Design review: a minibinder for a RimJ/RimL-family N-acetyltransferase from Anaerosporobacter

The target was a protein N-acetyltransferase of the RimJ/RimL family, from Anaerosporobacter; the sequence used may be one domain of it. Enzymes of this family transfer acetyl groups to proteins.

Target sequence: MEGLLEFKRFSIDDINILYNWANDPETRMNSFHSDKIVYDEHVKWCETRLDVDNIAIYIVYKNDIPVGQLRLEYVDKKAYISYSVDKRYRGIGLGKKIIESIEKNELYKGHHIIELIGEVKEDNLASQKVFEYCLYTKYSKNNRIVFVKRLIK

The site combined helix, strand and loop surfaces. It was rich in charge, with acidic Glu41, Asp53, Glu73 and Glu119 lying among basic Lys44, Arg49 and Arg144, and it also offered aromatic residues such as Phe32, Trp45, Tyr80 and Tyr83.

The starting binder was a 69-residue minibinder of three helices with a short C-terminal loop. Helices 2 and 3 and that loop made most of its contacts.

Starting binder sequence: MFEEIAEIIAKYMTPEMVRQLERIRKKLKRLAKKAKESGNKKLYRILKRIIRRIDRILYRASQYYMGAQ

Predicted starting complex, target first:
Amino acid sequence: MEGLLEFKRFSIDDINILYNWANDPETRMNSFHSDKIVYDEHVKWCETRLDVDNIAIYIVYKNDIPVGQLRLEYVDKKAYISYSVDKRYRGIGLGKKIIESIEKNELYKGHHIIELIGEVKEDNLASQKVFEYCLYTKYSKNNRIVFVKRLIK
Amino acid sequence: MFEEIAEIIAKYMTPEMVRQLERIRKKLKRLAKKAKESGNKKLYRILKRIIRRIDRILYRASQYYMGAQ
Repeated sequence: MEGLLEFKRFSIDDINILYNWANDPETRMNSFHSDKIVYDEHVKWCETRLDVDNIAIYIVYKNDIPVGQLRLEYVDKKAYISYSVDKRYRGIGLGKKIIESIEKNELYKGHHIIELIGEVKEDNLASQKVFEYCLYTKYSKNNRIVFVKRLIK
Repeated sequence: MFEEIAEIIAKYMTPEMVRQLERIRKKLKRLAKKAKESGNKKLYRILKRIIRRIDRILYRASQYYMGAQ
């Protein structure tokens, strides 16, 4: 039970905090699609993902305080990782703890996956270090760095 | 690999088209379940293959429509 983070599936009550996190300027800059997010489209995007089996969106809590989000998108036997940390809590190792918790808490339980994958922009050195510290294997592919970790069965 | 095709498709999809694709996916999942329950293995495999390709498009669309990293 190492790690003090709690992961809760998002609900409709979380739509606004997810919007604020996603529209944070640094988060936009580090995303593959950097344009500001239109609120009404964000709401619709969230609503269609409340009841699907190919994406899980978690609000991440530390001591009952929401500190970030983790998104797992399931494609074939792979889970693709997207995450962000609230601006107020950056620089204290939460990114590493979030990524470590995917395996430690088996967040993908019930999905038959063999790999965890993170795709990161070449200039997003902070996120690259997070995946490196979590022992993902690094590959260069076109305009992105791809981090892969094979799961032990 | 279908990845390059999925990326091109996702790049040109509107948010409304993405929502429509999710609805189609849900219907296909239900049909695949019925095919499996009725022993129609050929149809089940075809539907699973289609759903897998849709999921690749949806993943790439999330990068072009809504990005959080």

Structures and outcomes alike were computed, the outcomes coming from a model's own scoring of the interface; nothing was measured, and whether any of these designs binds is unknown.

The first round combined three substitutions, Tyr59Val, Gln63Glu and Gln69Asn. On helix 3, Tyr59 lay against target Glu73, Val75, Tyr80 and Glu119, with a hydrogen bond to Glu119, and Gln63 hydrogen-bonded to Glu119 and Arg144. In the loop, Gln69 touched only target Asn30. Once the triple variant was adopted, the binder was predicted to bind the target far more tightly, and it became the incumbent. Asn69 now hydrogen-bonded through its side chain to the backbone of target Tyr83 and Glu119, and Glu63 formed a salt bridge with Arg144 despite sitting near Glu119. Val59 kept only Glu73 and Tyr80. The short amide at 69 may have suited the exposed backbone there, but the round could not separate the three.

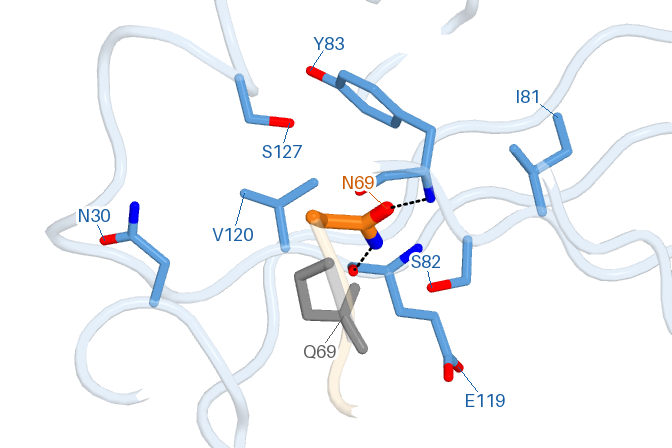
Gln69Asn in close-up, with the old side chain in gray, the new one in orange and target residues, including Tyr83 and Glu119, in blue. Throughout, dashed lines are the polar contacts of just the one model drawn; the discussion ignores those that don't recur across predictions.

The next round tested Val59Tyr with Asn69Gln, restoring two original residues while Glu63 stayed. Introduced into the binder, the pair gave a predicted affinity that was severely compromised, so the incumbent stood. Tyr59 regained its hydrogen bond to Glu119, but Gln69 merely touched Tyr83 and made none of the hydrogen bonds Asn69 had made. The longer side chain probably fitted less well, although the change at 59 may have contributed.

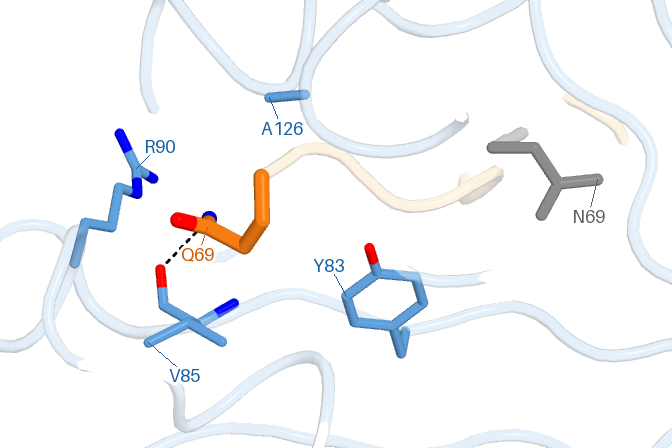
Asn69Gln near target Tyr83, Val85, Arg90 and Ala126, with the old binder laid onto the new pose.

Round three changed one face of helix 3: Asp55Leu, Arg56Glu and Arg60Asn. Asp55 had hydrogen-bonded to target Asn54, Arg56 had made slight contact with Val75, and Arg60 had formed a salt bridge with Glu119. The variant's predicted binding to the target fell far short of the incumbent, which was kept. The binder had also moved: Leu55 now met Lys129, Glu132 and Tyr133, Glu56 paired with Lys96, and Asn60 reached Lys96 and the backbone of Gly93. Losing the charge pair with Glu119 may have weakened its hold on the original site.

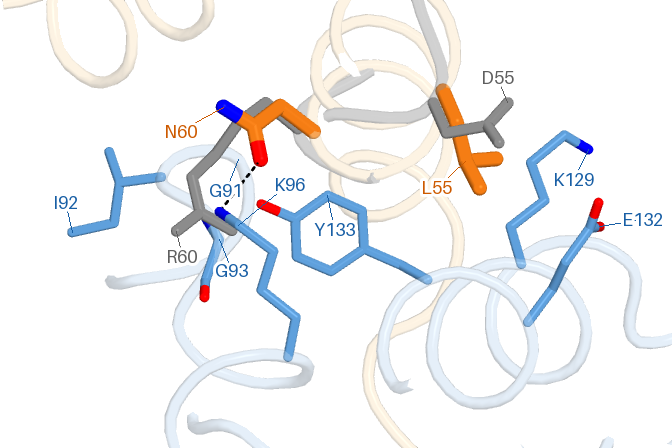
Asp55Leu and Arg60Asn near target Gly93, Lys96, Lys129 and Tyr133, with the old binder laid onto the new pose.

Round four brought Arg25Val, Asp55Ser and Glu63Arg. Arg25, on helix 2, had paired with target Asp53 and touched Asn54; Asp55 had bonded to Asn54; Glu63 had paired with Arg144. After these substitutions, the predicted affinity for the target was far lower, and the incumbent stayed. The modelled placement was too uncertain to read new contacts. Two salt bridges were at stake, and an arginine at 63 would bring like charge towards Arg144, which is a plausible part of the loss.

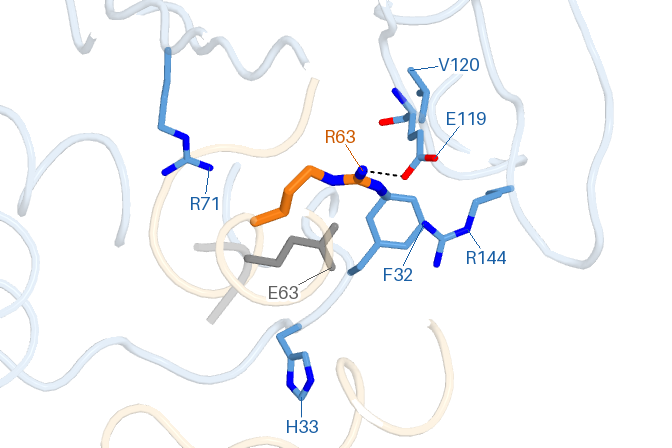
Glu63Arg among target Phe32, His33, Glu119 and Arg144.

Round five made Val59Pro, Arg60Ile and Tyr65Leu, all on helix 3. Val59 had touched Glu73 and Tyr80, Arg60 had paired with Glu119, and Tyr65 had rested on Glu41 and Trp45. With this trio, the binder was expected to bind far less tightly, so it was not carried forward. No contacts could be read with confidence. Proline tends to disrupt a helix, which may have mattered most, but the losses at 60 and 65 came with it.

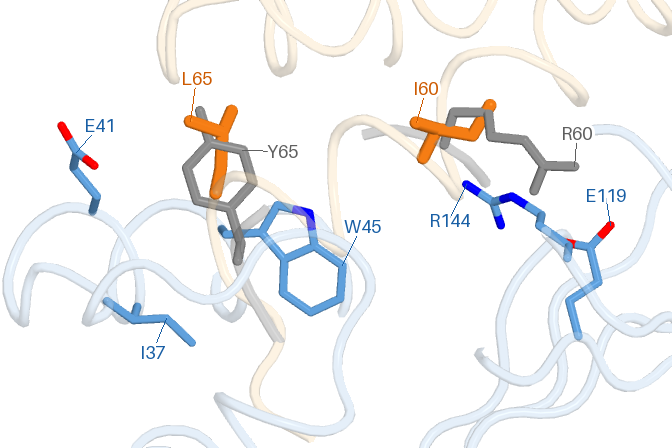
Tyr65Leu and Arg60Ile near target Glu41, Trp45, Glu119 and Arg144, with the variant laid onto the earlier pose.

Round six combined Phe2Met, Arg52Ala and Leu58Asn. Phe2 had no steady contact with the target, Arg52 lay against Asp76, and Leu58 only brushed Arg49, Asn54 and Glu73. The variant was predicted likely to bind the target more avidly than the incumbent, and took its place. The new residues touched the target little: Met2 not steadily, Ala52 and Asn58 only lightly. Elsewhere Val18 met Thr48 and Arg56 met Tyr80. These contacts do not clearly explain the gain, which cannot be assigned to any one substitution.

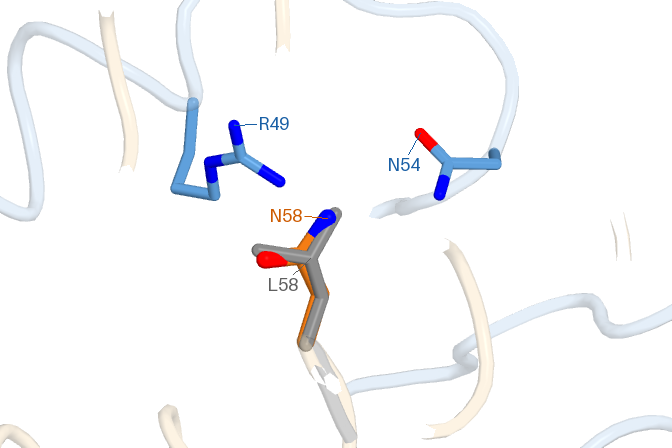
Leu58Asn beside target Arg49 and Asn54.

Round seven tried Lys29Met with Asn69Gly. Lys29, on helix 2, had a salt bridge with target Asp53, while Asn69 held the backbone of Ile81, Tyr83 and Glu119 through its side chain. Once the double variant was adopted, the binder was predicted to bind the target more loosely, leaving the incumbent in place. Met29 had no steady contact, and Gly69 kept just one backbone hydrogen bond, to Ser127. Methionine cannot replace lysine's charge, nor glycine the amide, so either loss could have counted.

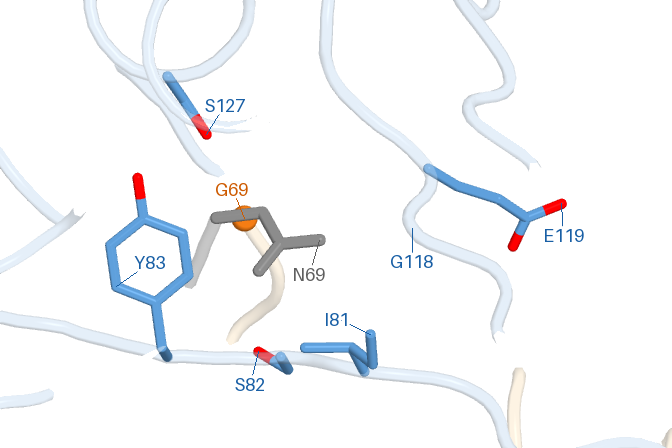
Asn69Gly near target Ile81, Tyr83, Glu119 and Ser127.

Round eight put larger side chains at the same positions, Lys29Tyr and Asn69Leu, where the incumbent still had the Asp53 salt bridge and the side-chain hydrogen bonds. Introduced together, they gave a predicted affinity that was severely compromised, and the incumbent was retained. Tyr29 touched Asp53 without a salt bridge. Leu69 kept a backbone pairing with Tyr83, but its greasy side chain could not hydrogen-bond to the backbone around it, a likely contributor.

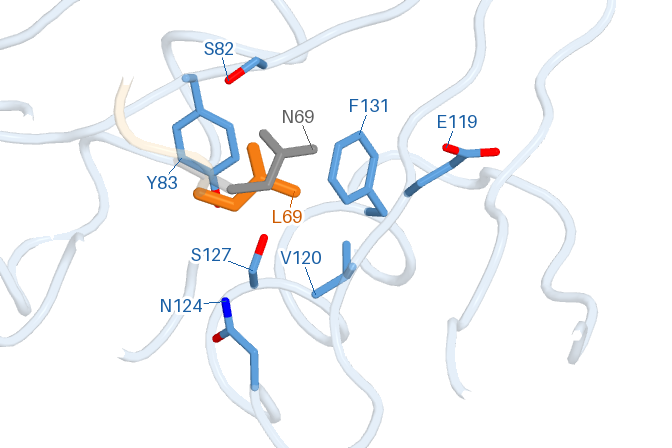
Asn69Leu among target Tyr83, Glu119, Asn124 and Ser127.

Round nine paired Arg23Lys with Arg56Met. Arg23, on helix 2, had no steady target contact; Arg56 hydrogen-bonded to target Tyr80 and lay against it. The variant's predicted binding to the target outperformed the incumbent, which it replaced. Lys23 still touched nothing steadily, and Met56 stayed against Tyr80 without the hydrogen bond. Glu3 gained a hydrogen bond to Tyr80 and a salt bridge with Lys141, while Glu22 lost its pairing with Arg49. An uncharged, hydrophobic side chain may suit the aromatic ring of Tyr80, though Arg23Lys was not tested apart.

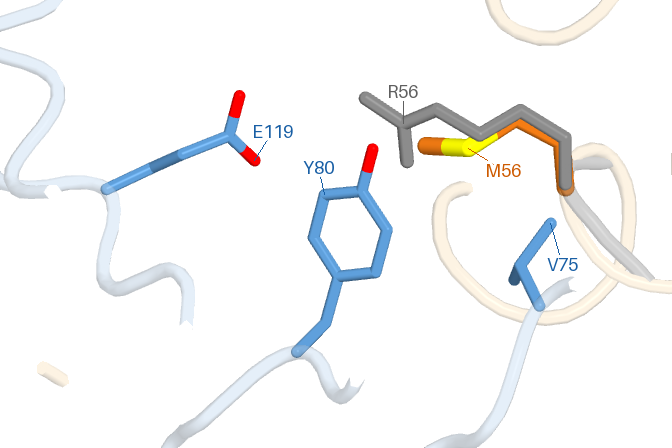
Arg56Met beside target Val75, Tyr80 and Glu119.

Round ten made Asp55Asn, Tyr64Arg and Tyr65Phe. Asp55 had bonded to target Asn54, Tyr64 had contacted and hydrogen-bonded to His33, and Tyr65 had rested on Glu41 and Trp45. After these substitutions, the predicted affinity was far lower, and the incumbent held. The placement was again too uncertain to read. Tyr64Arg was the largest chemical change, removing an aromatic ring and adding charge beside His33, but the blame cannot be fixed on it.

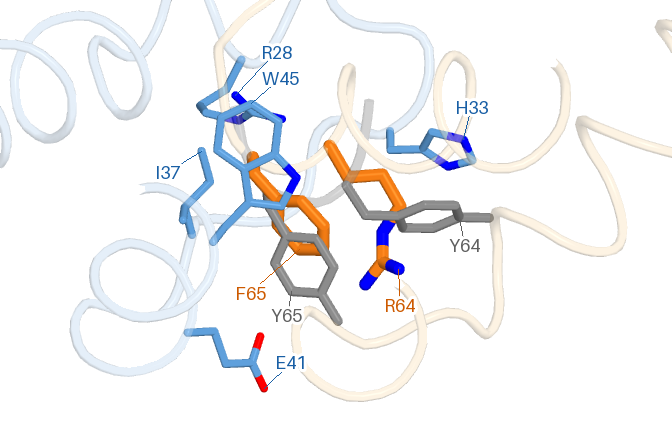
Tyr65Phe and Tyr64Arg near target His33, Glu41 and Trp45.

Round eleven changed Pro15Met, Glu16Arg and Ala52Ser. Pro15 had lain against target Glu41, Lys44 and Trp45, Glu16 had paired with Lys44, and Ala52 had grazed Val75 and Asp76. With all three, the binder was expected to bind about as tightly, so the incumbent was not replaced. Met15 kept Lys44 and Trp45, while Arg16 lost the salt bridge, as its charge would predict. Glu22 regained its pairing with Arg49, which may have offset that loss.

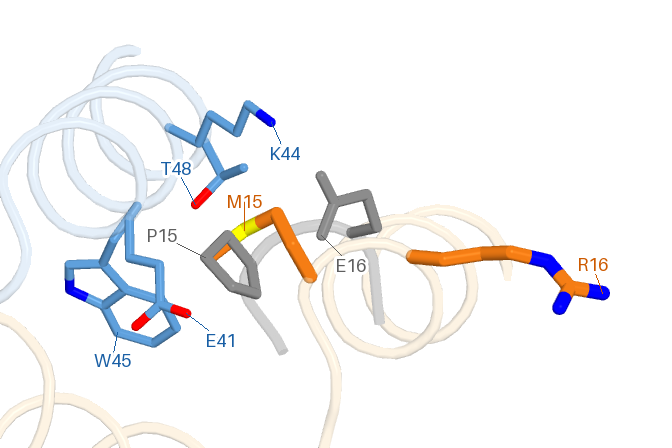
Pro15Met and Glu16Arg near target Glu41, Lys44 and Trp45.

Round twelve introduced Ser62Asn, Glu63Gln and Ala68Leu. Ser62 had touched Trp45 and hydrogen-bonded to Glu73, Glu63 had paired with Arg144, and Ala68 had made a backbone hydrogen bond to Ser31. The variant was predicted likely to bind the target far less avidly than the incumbent, which stayed. Asn62 gained hydrogen bonds to Trp45 and Arg49, and Gln63 bonded to Glu119 and Arg144. Leu68 spread over Phe32, Glu119, Val120 and Lys121 but lost the Ser31 bond, and Tyr65 lost Glu41. The bulk of Leu68 may have disturbed the loop.

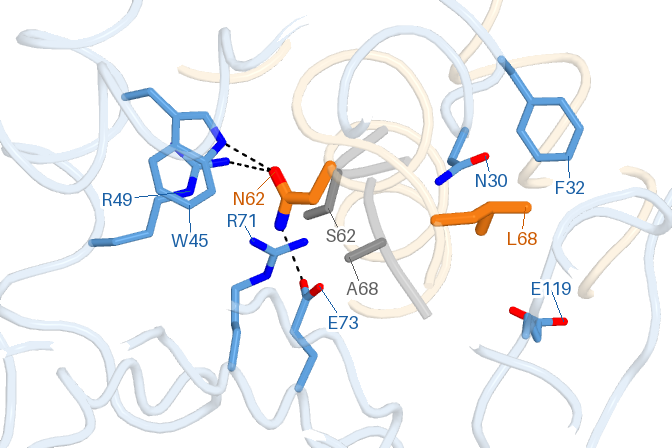
Ala68Leu and Ser62Asn near target Phe32, Trp45, Glu73 and Glu119, with the old binder laid onto the new pose.

Round thirteen removed three arginines: Arg19Met, Arg25Ser and Arg60Glu. Arg19 had touched target Thr48, Arg25 had paired with Asp53, and Arg60 had paired with Glu119. Once this variant was adopted, the binder was predicted to bind the target more loosely, and the incumbent remained. Met19 still touched Thr48, Ser25 reached nothing steadily, and Glu60 paired with Arg144 but now faced the like charge of Glu119. Lys29 also lost Asp53, so weaker charge pairing is a reasonable explanation.

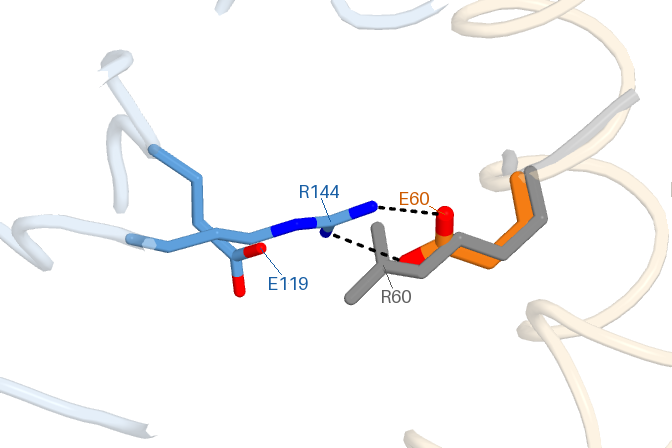
Arg60Glu between target Glu119 and Arg144.

Round fourteen joined Arg25Met to Asn69Tyr, putting at risk the Asp53 salt bridge and the hydrogen bonds around Tyr83. Introduced into the binder, the pair gave a predicted affinity that was severely compromised, and it was set aside. New contacts could not be read reliably. Tyrosine is much bulkier than asparagine and may not fit at 69, but the lost arginine could also be responsible.

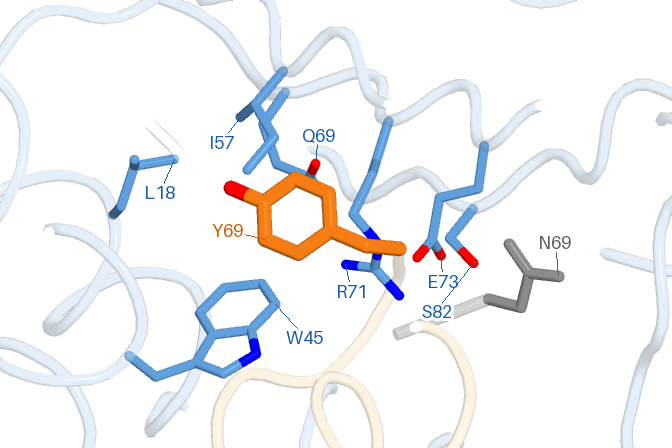
Asn69Tyr near target Leu18, Trp45, Arg71 and Ser82, with the variant laid onto the earlier pose.

Round fifteen tried Glu7Phe, Lys29Asp and Arg60Ser. Glu7, on helix 1, had only grazed target Arg144, while Lys29 and Arg60 had paired with Asp53 and Glu119. The variant's predicted binding to the target fell far below that of the incumbent, which was kept. Phe7 gained contact with Phe32 and Arg144, but Asp29 and Ser60 made no steady contact. Two salt bridges had gone, and an aspartate at 29 would tend to repel Asp53.

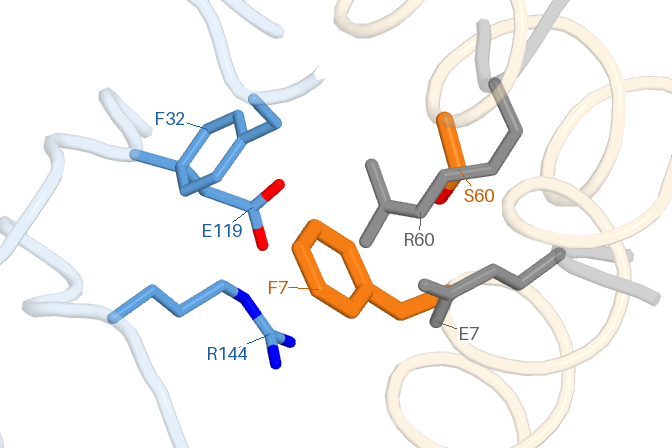
Glu7Phe and Arg60Ser near target Phe32, Glu119 and Arg144.

Round sixteen made Arg25Ile and Met66Leu. Arg25 had its salt bridge with Asp53; Met66, in the loop, sat among target Leu18, Trp45, Ile57, Gln69 and Arg71. After the two substitutions, the predicted affinity was far lower, and the incumbent stayed. The placement was too uncertain to show why. Isoleucine cannot pair with Asp53, whereas leucine differs from methionine mainly in shape, so the first change is the easier one to explain.

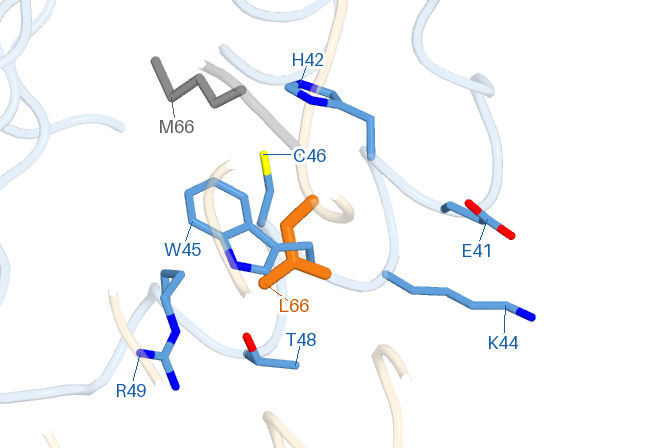
Met66Leu near target Glu41, Trp45 and Thr48, with the variant laid onto the earlier pose.

Round seventeen trimmed Arg19Ala and Ile51Val. Arg19 had touched target Thr48, and Ile51 had no steady contact. With both, the binder was expected to bind about as tightly, and the incumbent was left unchanged. Ala19 only grazed Thr48 and Val51 touched nothing steadily, consistent with two positions that contribute little.

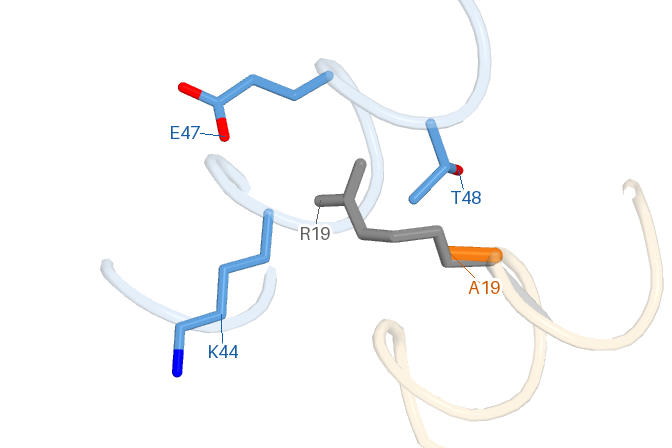
Arg19Ala near target Lys44, Glu47 and Thr48.

The best design overall was therefore the round-nine variant, predicted to bind far better than the start. It carried Phe2Met, Arg23Lys, Arg52Ala, Arg56Met, Leu58Asn, Tyr59Val, Gln63Glu and Gln69Asn.

Final binder sequence: MMEEIAEIIAKYMTPEMVRQLEKIRKKLKRLAKKAKESGNKKLYRILKRIIARIDMINVRASEYYMGAN

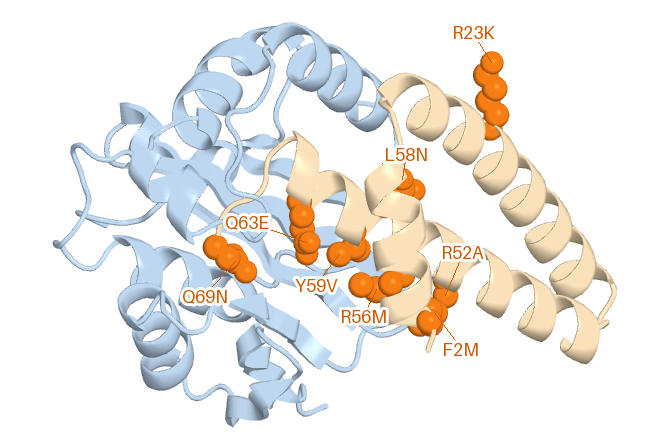
The whole final complex, with the target in pale blue, the binder in pale orange and the side chains that differ from the start as orange spheres.

For this target, the predictions favored a binder that answers its charges and fits its loop closely. Position 69 wanted asparagine, whose side chain hydrogen-bonded to the backbone near Tyr83 and Glu119; glutamine, glycine, leucine and tyrosine all appeared in weaker variants, each alongside another change. Basic residues looked valuable at 25 and 29, facing Asp53, and at 60, facing Glu119, since every replacement tried there came in a losing combination. Glutamate at 63, opposite Arg144, was favored over arginine or glutamine, with the same caveat. Position 56 seemed to suit methionine against Tyr80, and 59 a small valine rather than tyrosine or proline. Asp55, Tyr64, Tyr65 and Met66 are best kept, as is the small Ala68, though none was tested alone. Positions 15, 16, 19, 51 and 52 looked more forgiving. The changes to avoid first are those that strip the charge partners of Asp53 and Glu119, or put bulk or grease at the end of the loop.